Designing a nanobody against a steroid Delta-isomerase

The target is a steroid Delta-isomerase from Polymorphobacter sp., possibly a single domain of the protein.

Target sequence: MLDIEKMTAAVHAYVEGFAKGDPSIIANLFAEDATVEDPIGSPIRHGRAAIHAFYTESMQTGAKLTINGPIRVGADHAAFAFSVNLHFGGSDKHVDVIDTFRFNDNNEITEMRAFWGPGNMHGF

Starting nanobody (VHH): QVQLVESGGGSVQAGGSLRLSCAASGSTSRILTFGWFRQAPGKEREGVAALNELKDKTYYADSVKGRFTVSLDNAKNTVYLQMNSLKPEDTALYYCAAGWAFFVSPRDEDDYQYWGQGTQVTVSA

Structure prediction before any mutation:
Amino acid sequence: MLDIEKMTAAVHAYVEGFAKGDPSIIANLFAEDATVEDPIGSPIRHGRAAIHAFYTESMQTGAKLTINGPIRVGADHAAFAFSVNLHFGGSDKHVDVIDTFRFNDNNEITEMRAFWGPGNMHGF
Amino acid sequence: QVQLVESGGGSVQAGGSLRLSCAASGSTSRILTFGWFRQAPGKEREGVAALNELKDKTYYADSVKGRFTVSLDNAKNTVYLQMNSLKPEDTALYYCAAGWAFFVSPRDEDDYQYWGQGTQVTVSA
């Protein structure tokens, strides 16, 4: 059954993980056998250990996330637009991204896909 | 699109040095990660060194640590691999790789979006 509050909370926890620089916050949102495809079209990370390693690496950039507009929730999915904010080369940059999360009945993310490419990178 | 062209390969005696260059051209402003990979005859391609501009970090394979140095000249859009104290087991075809995904694993070739044609390095005993 759809649990809008828990799915919305997972999106906010994902953003908080980057705010705190704590990849365990993010990895603990995922099912043990979950997948991450980020960006879309890249190799898929399988399992919570690989997902933890992936976010450990991505957080070394200093990235901070800003949700843009409403979090969309329907059935067992959430989708949200956000900016990845970066400071590099003496100036601010950002990347415009949409993530989708699919959830299981235990409110764990089973599949994460991040939609972005070079055309979404601004200020570089 | 991005094109990568390696140069600086050649033959050298063990203990010698070579500097590989990788010139990037095209839409390079979004390239944030550079990697060097190598493939010896009959072996799988392996990651050697990598540089991520956002993390201001470098990575080296254990087999080359302390002997190889990766660096970037942003003004020339050129990444270098300085190879010192070369050994016969360093003989391989060396590839430059580049990516716009800022979370690229330094060891996983599937995380790089652009590849050069390779330059041969041969180290004699």
């Amino acid at each position: 059954m759809l649990d809008i509050e828990k799915m919305t909370a997972a999106v906010h926890a994902y953003v908080e993980g980057f705010a705190k620089g704590d990849p365990s916050i993010i990895a603990n949102l995922f099912a043990e056998d979950a997948t991450v495809e980020d960006p879309i079209g890249s190799p898929i990370r399988h399992g919570r250990a690989a997902i933890h390693a992936f976010y450990t690496e991505s957080m070394q950039t200093g990235a901070k996330l800003t949700i843009n507009g409403p979090i969309r929730v329907g059935a067992d999915h959430a989708a949200f637009a956000f900016s990845v904010n970066l400071h590099f080369g003496g100036s601010d940059k950002h990347v415009d991204v949409i993530d989708t999360f699919r959830f299981n009945d235990n409110n764990e993310i089973t599949e994460m896909r991040a939609f972005w490419g070079p055309g979404n990178m601004h200020g570089f | 699109q991005v094109q990568l062209v390696e140069s600086g390969g050649g033959s050298v005696q063990a203990g010698g040095s070579l500097r590989l260059s990788c010139a990037a051209s095209g839409s390079t402003s979004r390239i944030l990660t550079f990697g060097w990979f190598r493939q010896a005859p009959g072996k799988e391609r392996e990651g050697v060194a990598a540089l991520n501009e956002l993390k201001d970090k470098t990575y080296y394979a254990d087999s080359v640590k302390g002997r190889f140095t990766v660096s970037l000249d942003n003004a020339k859009n050129t990444v270098y691999l300085q190879m010192n104290s070369l050994k016969p087991e360093d003989t391989a075809l060396y590839y430059c790789a580049a990516g716009w995904a800022f979370f690229v694993s330094p060891r996983d070739e599937d995380d790089y979006q652009y590849w050069g044609q390779g330059t041969q390095v041969t180290v004699s005993a």

The target's site includes a helical stretch from Phe54 to Thr61, strand residues such as Leu86 and Phe88, a loop region from Pro39 to Arg45, and the segment from Trp116 to Phe124. Numbering is sequential along each chain, rather than by an antibody scheme. None of these binders has been made or tested, so all structures and outcomes are predictions.

Each trial alters the parent sequence, meaning the best design so far. Changes always refer to the binder.

1. Problem: Trp100 in CDR3 lies against the target's Pro39, Trp116, Gly117 and Pro118. What does Trp100Tyr do? Solution: The predicted effect is negative, and tryptophan stays. Tyrosine reaches the target's Met121 and keeps the other contacts except Pro39. Its single ring probably spans this patch less well than the broader indole.

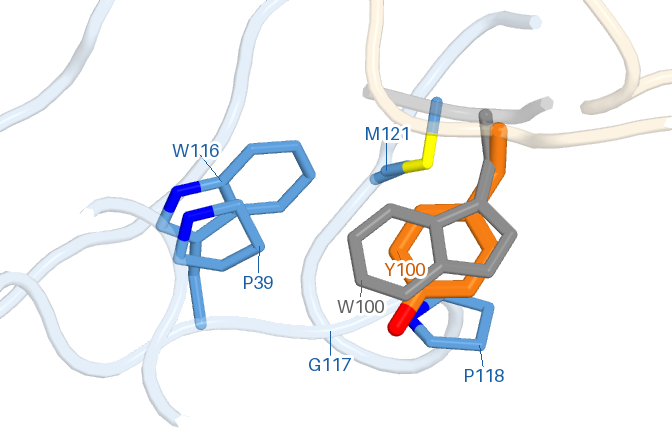
Trp100Tyr is shown with the old side chain in gray, the new one in orange, and target residues Pro39, Trp116, Gly117, Pro118 and Met121 in blue. Throughout, dashed lines are the polar contacts of just the one model drawn; the text counts only contacts that most of the models share.

2. Problem: Phe102 in CDR3 contacts the target's Trp116. How does Phe102Tyr fare? Solution: It scores far below the parent sequence and is dropped. The binder can no longer be placed reliably on the target. The only addition is a hydroxyl, which may be crowded or lack a hydrogen-bond partner in nonpolar surroundings.

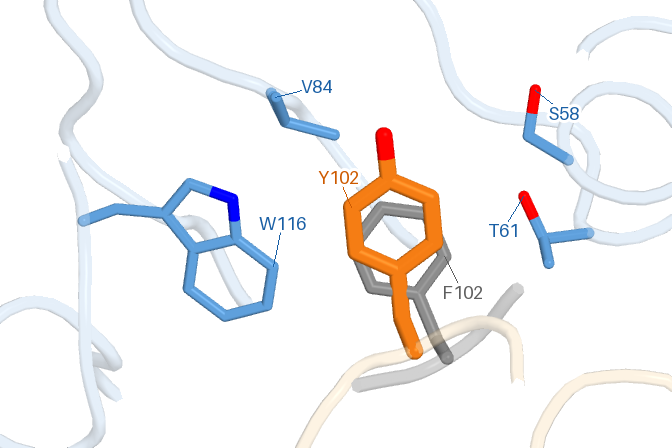
Phe102Tyr is shown with target residues Ser58, Thr61, Val84 and Trp116.

3. Problem: In CDR3, Ala101 touches the target's Pro39, while Pro106 makes no lasting contact. What follows from Ala101Tyr/Pro106Tyr? Solution: The modelled interface improves, and both changes enter the parent sequence. Tyr101 covers the target's Pro39 and Ser42, and the binder's Phe103 gains contact with target Glu57. Tyr106 still has no regular partner. Better coverage of the target loop is a plausible reason, though neither change is tried alone.

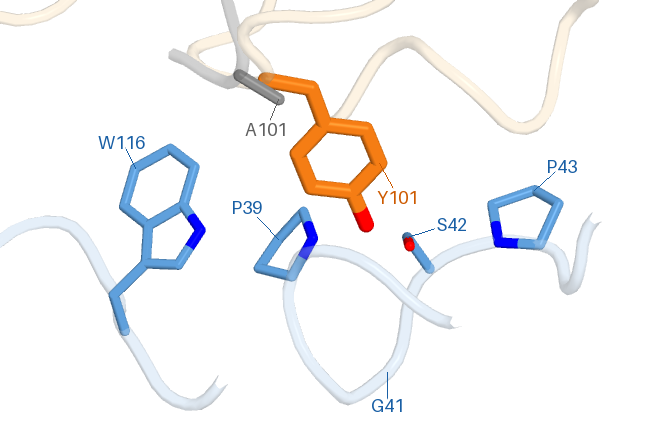
Ala101Tyr is shown with target residues Pro39, Gly41, Ser42, Pro43 and Trp116.

4. Problem: Arg30 in CDR1 rests against the target's Pro118 and Met121 and hydrogen-bonds to their backbone. In CDR2, Lys55 forms a salt bridge with target Glu57 and touches Gln60 and Thr61, while Lys57 hydrogen-bonds to target Gln60. What is the effect of Arg30Ile/Lys55Leu/Lys57Arg? Solution: The predicted effect is strongly positive, and all three are carried forward. Ile30 keeps the packing without the hydrogen bonds, Leu55 lies against target Glu57 and Gln60, and Arg57 preserves the bond to Gln60. The binder's Leu32 and Glu53 gain contact with target Phe88, and its Phe103 with target Thr61. Nonpolar packing may be worth more here than the lost polar links, but the credit cannot be divided.

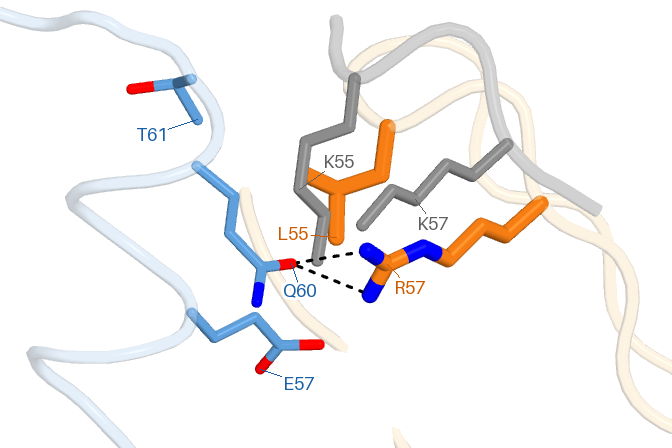
Lys55Leu and Lys57Arg are shown with target residues Glu57, Gln60 and Thr61.

5. Problem: Leu32 in CDR1 sits against the target's Phe88, Met121 and Phe124. What happens with Leu32Gly? Solution: The modelled interface deteriorates sharply, so leucine is retained. No dependable binding arrangement emerges. Glycine removes the side chain from a hydrophobic cluster and may also loosen the loop.

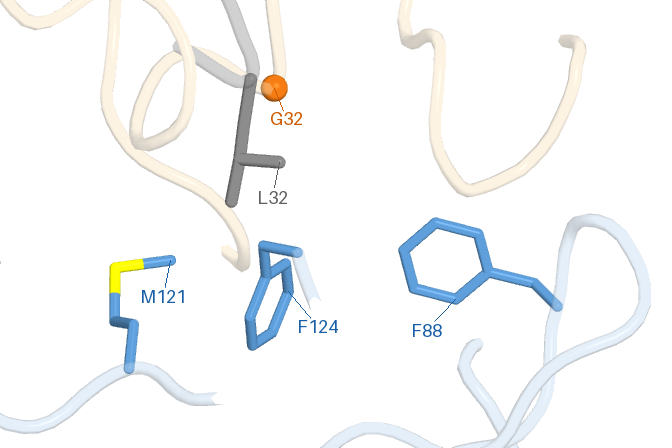
Leu32Gly is shown with target residues Phe88, Met121 and Phe124.

6. Problem: Leu54 in CDR2 contacts the target's Thr61 and Phe88, and Asp108 in CDR3 grazes target Pro43. How does Leu54Trp/Asp108Trp compare? Solution: The pair is expected to hurt and is discarded. Trp54 keeps only target Phe88, and Trp108 finds no stable partner. The binder's Leu32, Glu53 and Leu55 lose target Met121, Phe88 and Glu57, respectively. Its Arg57 gains a salt bridge to target Glu57, and its Phe103 a backbone hydrogen bond to target Arg45. The bulk at 54 may displace its neighbours, although the changes are not separated.

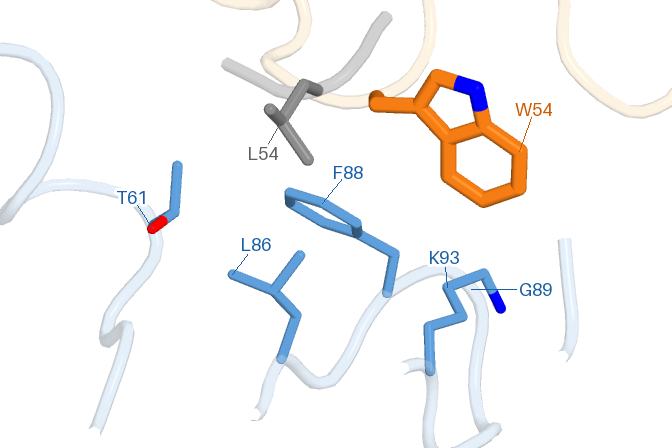
Leu54Trp is shown with target residues Thr61, Leu86, Phe88, Gly89 and Lys93.

7. Problem: The binder's Leu32 meets target Phe88, Met121 and Phe124. In CDR3, Phe103 lies along target Phe54, Glu57, Ser58 and Thr61, and Asp111 brushes target Pro43. What does Leu32Pro/Phe103Thr/Asp111Glu do? Solution: This design scores far below the parent sequence and is set aside. Pro32 holds no consistent contact, and Thr103 only skims target Glu57. Glu111 rests against target Pro43 and forms a salt bridge with Arg45, but this apparently cannot offset the packing lost at the other positions.

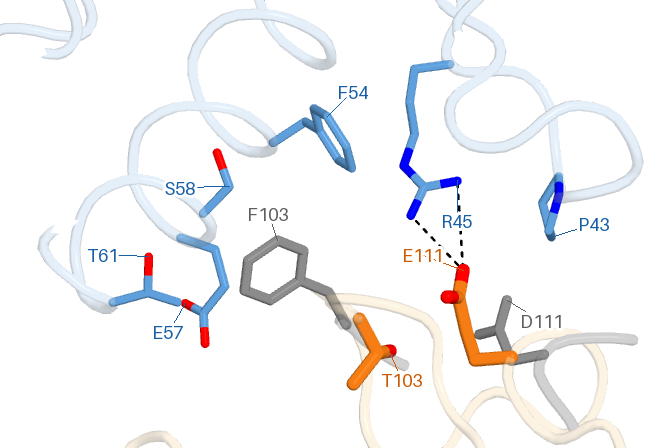
Phe103Thr and Asp111Glu are shown with target residues Pro43, Arg45, Phe54, Glu57, Ser58 and Thr61.

8. Problem: In CDR2, Leu55 touches the target's Glu57 and Gln60, and Arg57 hydrogen-bonds to that same Gln60. What comes of Leu55Met/Arg57Gly? Solution: The predicted effect is negative, and neither change is kept. Met55 shifts to target Gln60 and Thr61, Gly57 disengages, and the binder's Glu53 loses target Phe88. The missing hydrogen bond is a likely cost, though methionine may share the blame.

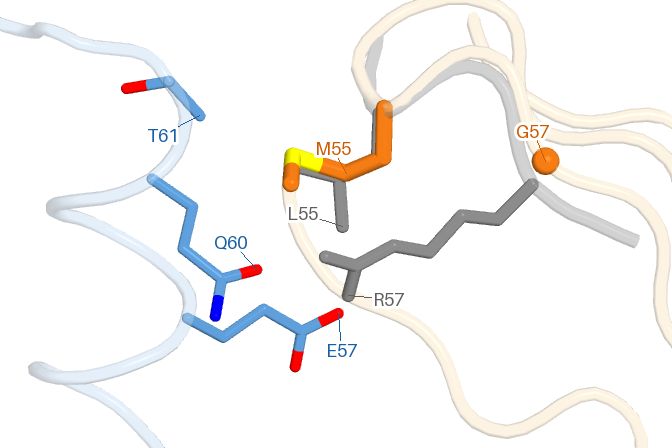
Leu55Met and Arg57Gly are shown with target residues Glu57, Gln60 and Thr61.

9. Problem: Ser29 in CDR1 makes only glancing contact with the target's Phe124. How does Ser29Tyr fare? Solution: The modelled interface deteriorates, and serine stays. Tyrosine does settle against target Phe124, but the binder's Leu32 and Glu53 lose target Phe88, and its Trp100 loses target Met121. The new ring seems to win a local contact by shifting the binder away from others.

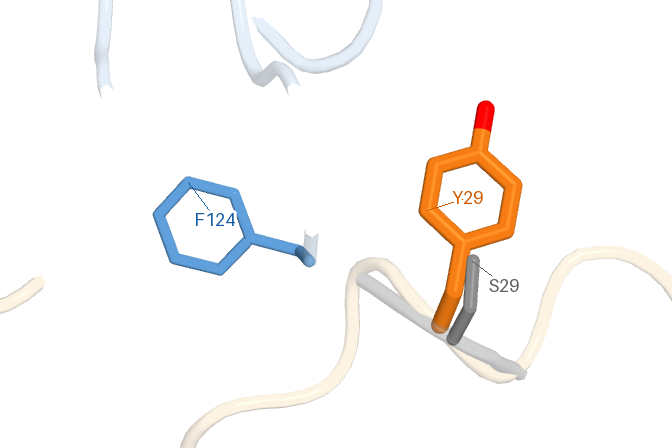
Ser29Tyr is shown with target residue Phe124.

10. Problem: Phe103 in CDR3 lies along the target's helix at Phe54, Glu57, Ser58 and Thr61. What is the effect of Phe103Ile? Solution: The change is expected to help and joins the parent sequence. Isoleucine gives up target Thr61, keeps the other helix contacts, and makes a backbone hydrogen bond to target Arg45. A more compact hydrophobic side chain may let the loop seat better. That bond also appears with phenylalanine in trial 6, so it is probably not the whole explanation.

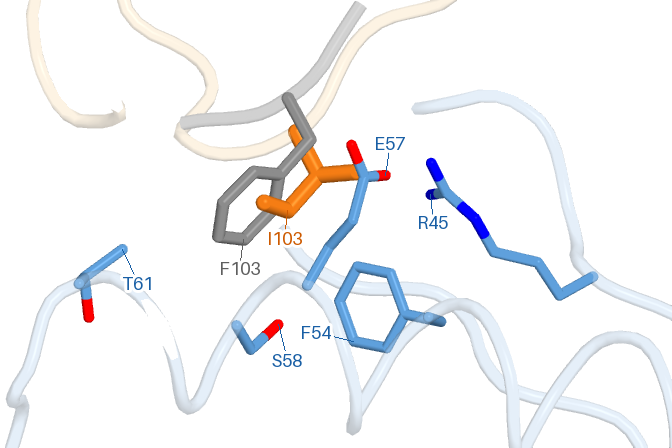
Phe103Ile is shown with target residues Arg45, Phe54, Glu57, Ser58 and Thr61.

11. Problem: Leu55 in CDR2 now covers the target's Glu57, Gln60 and Thr61. What does Leu55Thr do? Solution: Threonine scores below leucine and is not adopted. It touches only target Gln60. Being shorter and more polar, it probably covers less of the nonpolar parts of these helix side chains.

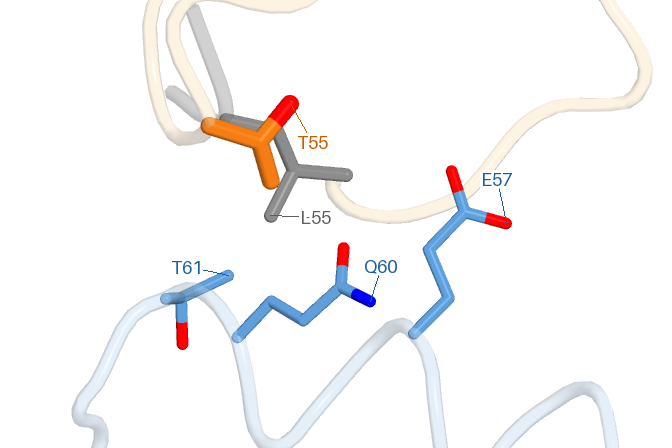
Leu55Thr is shown with target residues Glu57, Gln60 and Thr61.

12. Problem: Phe102 in CDR3 now contacts the target's Leu86, Val95 and Trp116. What happens with Phe102Val? Solution: The predicted effect is negative, so phenylalanine remains. Valine reaches only target Trp116. The binder's Leu32 and Glu53 also lose target Phe88, and its Leu55 loses target Glu57. Together with trial 2, this suggests a pocket that needs a side chain both large and fully nonpolar.

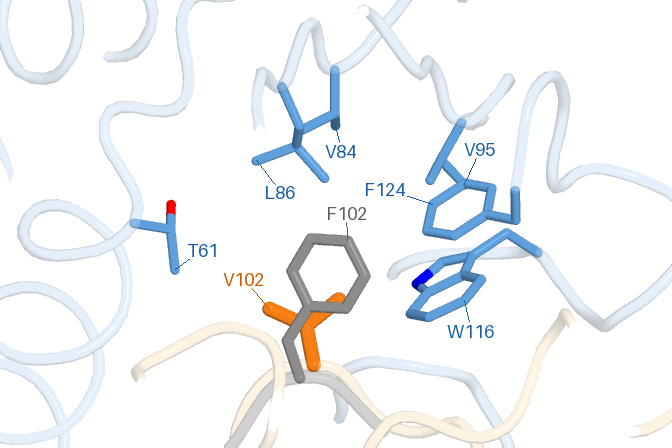
Phe102Val is shown with target residues Thr61, Val84, Leu86, Val95, Trp116 and Phe124.

13. Problem: Leu54 in CDR2 sits among the target's Thr61, Leu86 and Phe88. How does Leu54Ile compare? Solution: The change is expected to hurt and is dropped. Isoleucine keeps target Thr61 and Phe88 but misses Leu86. The binder's Phe102 gains target Phe124, while its Leu32 and Glu53 lose target Phe88. Because the side chains are isomers, shape is the likely cause: isoleucine branches closer to the backbone.

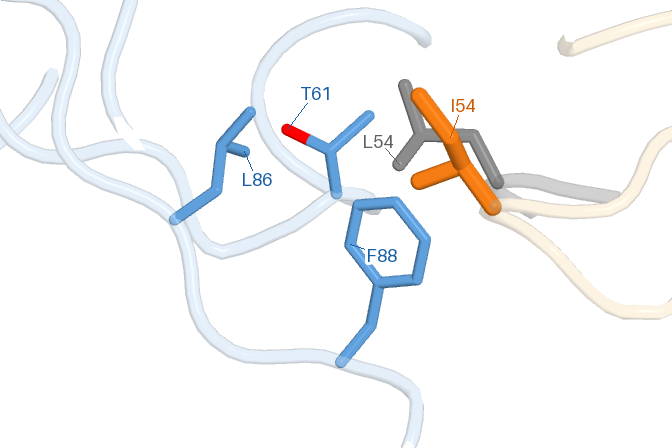
Leu54Ile is shown with target residues Thr61, Leu86 and Phe88.

14. Problem: With the binder's Leu54 against target Thr61, Leu86 and Phe88, what follows from Leu54Pro? Solution: The modelled interface deteriorates, and leucine stays. Proline retains only target Phe88. The binder's Phe102 again gains target Phe124, but its Leu32 and Glu53 lose target Phe88, and its Tyr59 loses a hydrogen bond to target Glu57. Proline probably lacks the reach and may distort CDR2.

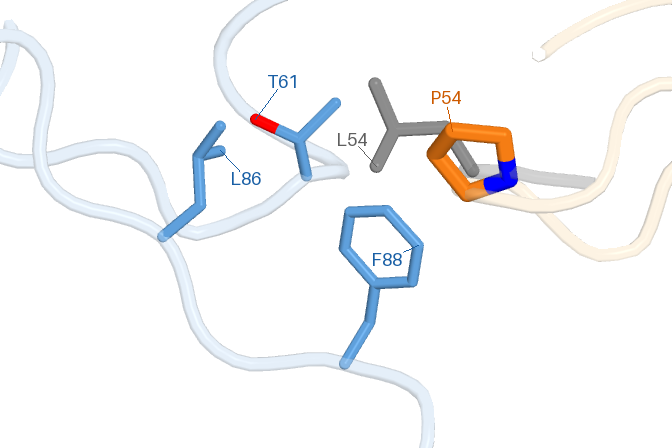
Leu54Pro is shown with target residues Thr61, Leu86 and Phe88.

15. Problem: The binder's Leu32 contacts target Phe88, Met121 and Phe124, its Tyr101 covers target Pro39 and Ser42, and its Asp111 touches target Pro43. What does Leu32Trp/Tyr101Leu/Asp111Tyr do? Solution: The predicted effect is strongly negative, and the set is discarded. Trp32 keeps leucine's partners, while Leu101 loses target Ser42. Tyr111 lies against target Pro43 and Arg45, hydrogen-bonding to the latter, and the binder's Tyr59 loses its bond to target Glu57. These contacts do not explain so large a drop or single out one change.

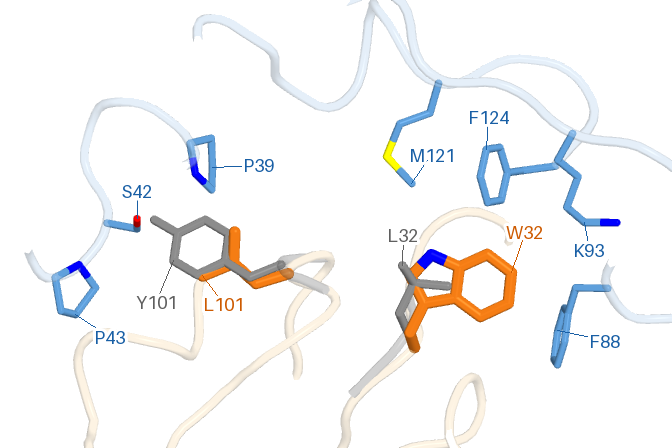
Leu32Trp and Tyr101Leu are shown with target residues Pro39, Ser42, Pro43, Phe88, Lys93, Met121 and Phe124.

16. Problem: The binder's Leu54 meets target Thr61, Leu86 and Phe88, and its Trp100 spans target Pro39, Trp116, Gly117, Pro118 and Met121. How does Leu54Phe/Trp100Tyr fare? Solution: The pair scores below the parent sequence and is not kept. The binder's new Phe54 misses target Leu86, and Tyr100 misses target Pro39. Its Leu32 and Glu53 lose target Phe88, and its Leu55 loses target Glu57. Its Ser29 gains a hydrogen bond to the backbone of target Phe124, which its Phe102 also touches. Trp100Tyr is unfavorable alone in trial 1, so the cost of Leu54Phe is uncertain.

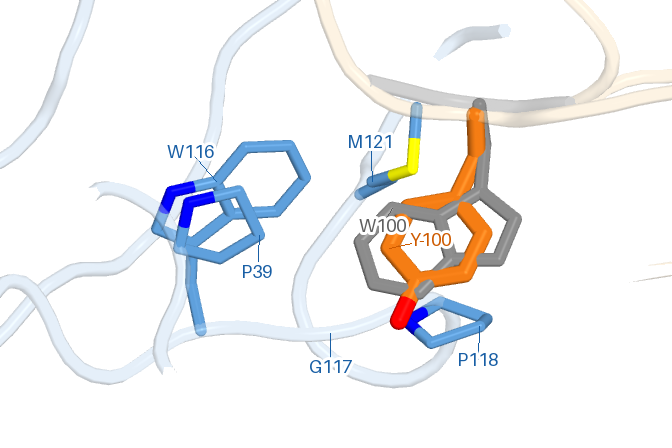
Trp100Tyr is shown with target residues Pro39, Trp116, Gly117, Pro118 and Met121.

17. Problem: Leu32 in CDR1 touches the target's Phe88, Met121 and Phe124, and Tyr101 in CDR3 touches target Pro39 and Ser42. What is the effect of Leu32Arg/Tyr101Ser? Solution: The pair is expected to hurt badly and is dropped. The binder's position on the target becomes uncertain. A charge in the hydrophobic cluster and the loss of a ring against the target loop could each contribute.

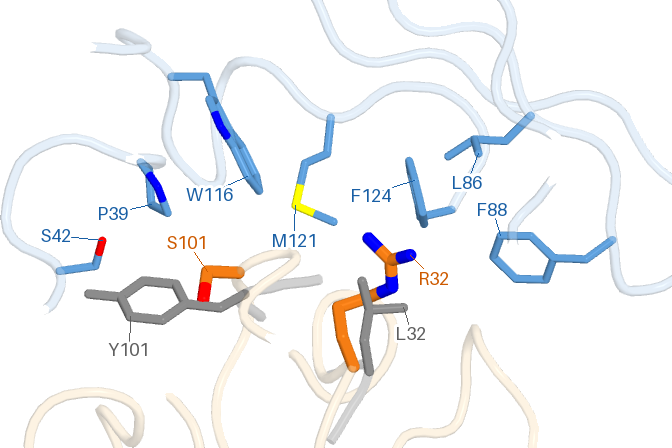
Leu32Arg and Tyr101Ser are shown with target residues Pro39, Ser42, Leu86, Phe88, Trp116, Met121 and Phe124.

The best design overall comes from trial 10 and carries Arg30Ile/Lys55Leu/Lys57Arg/Ala101Tyr/Phe103Ile/Pro106Tyr. It scores far above the starting nanobody, and its interface is predicted with confidence.

Final sequence: QVQLVESGGGSVQAGGSLRLSCAASGSTSIILTFGWFRQAPGKEREGVAALNELLDRTYYADSVKGRFTVSLDNAKNTVYLQMNSLKPEDTALYYCAAGWYFIVSYRDEDDYQYWGQGTQVTVSA

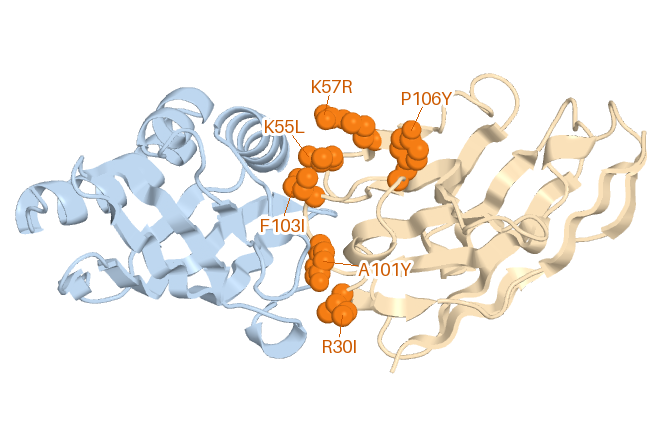
The final complex is shown with the target in pale blue, the binder in pale orange, and side chains that differ from the start as orange spheres.

The predictions favor a largely hydrophobic interface with closely matched shapes. The binder's Leu32 and Leu54 flank target Phe88, its Trp100 spans target Pro39 and the Trp116 segment, and its Phe102 meets target Leu86, Val95 and Trp116. Along the target helix, they favor a compact hydrophobic isoleucine at binder position 103 and leucine at 55. Ile30, Arg57 and Tyr101 in the binder also suit the models, though each is introduced alongside other changes. Hydrogen bonds to target Arg45, Glu57 and Gln60 complete the interface.

The predictions argue against removing the side chain at binder position 32, reshaping the leucine at 54, shrinking 55, 100 or 102, or adding a hydroxyl to the ring at 102. They also discourage gaining an aromatic contact or a salt bridge at the expense of existing packing, especially around the target's Phe88.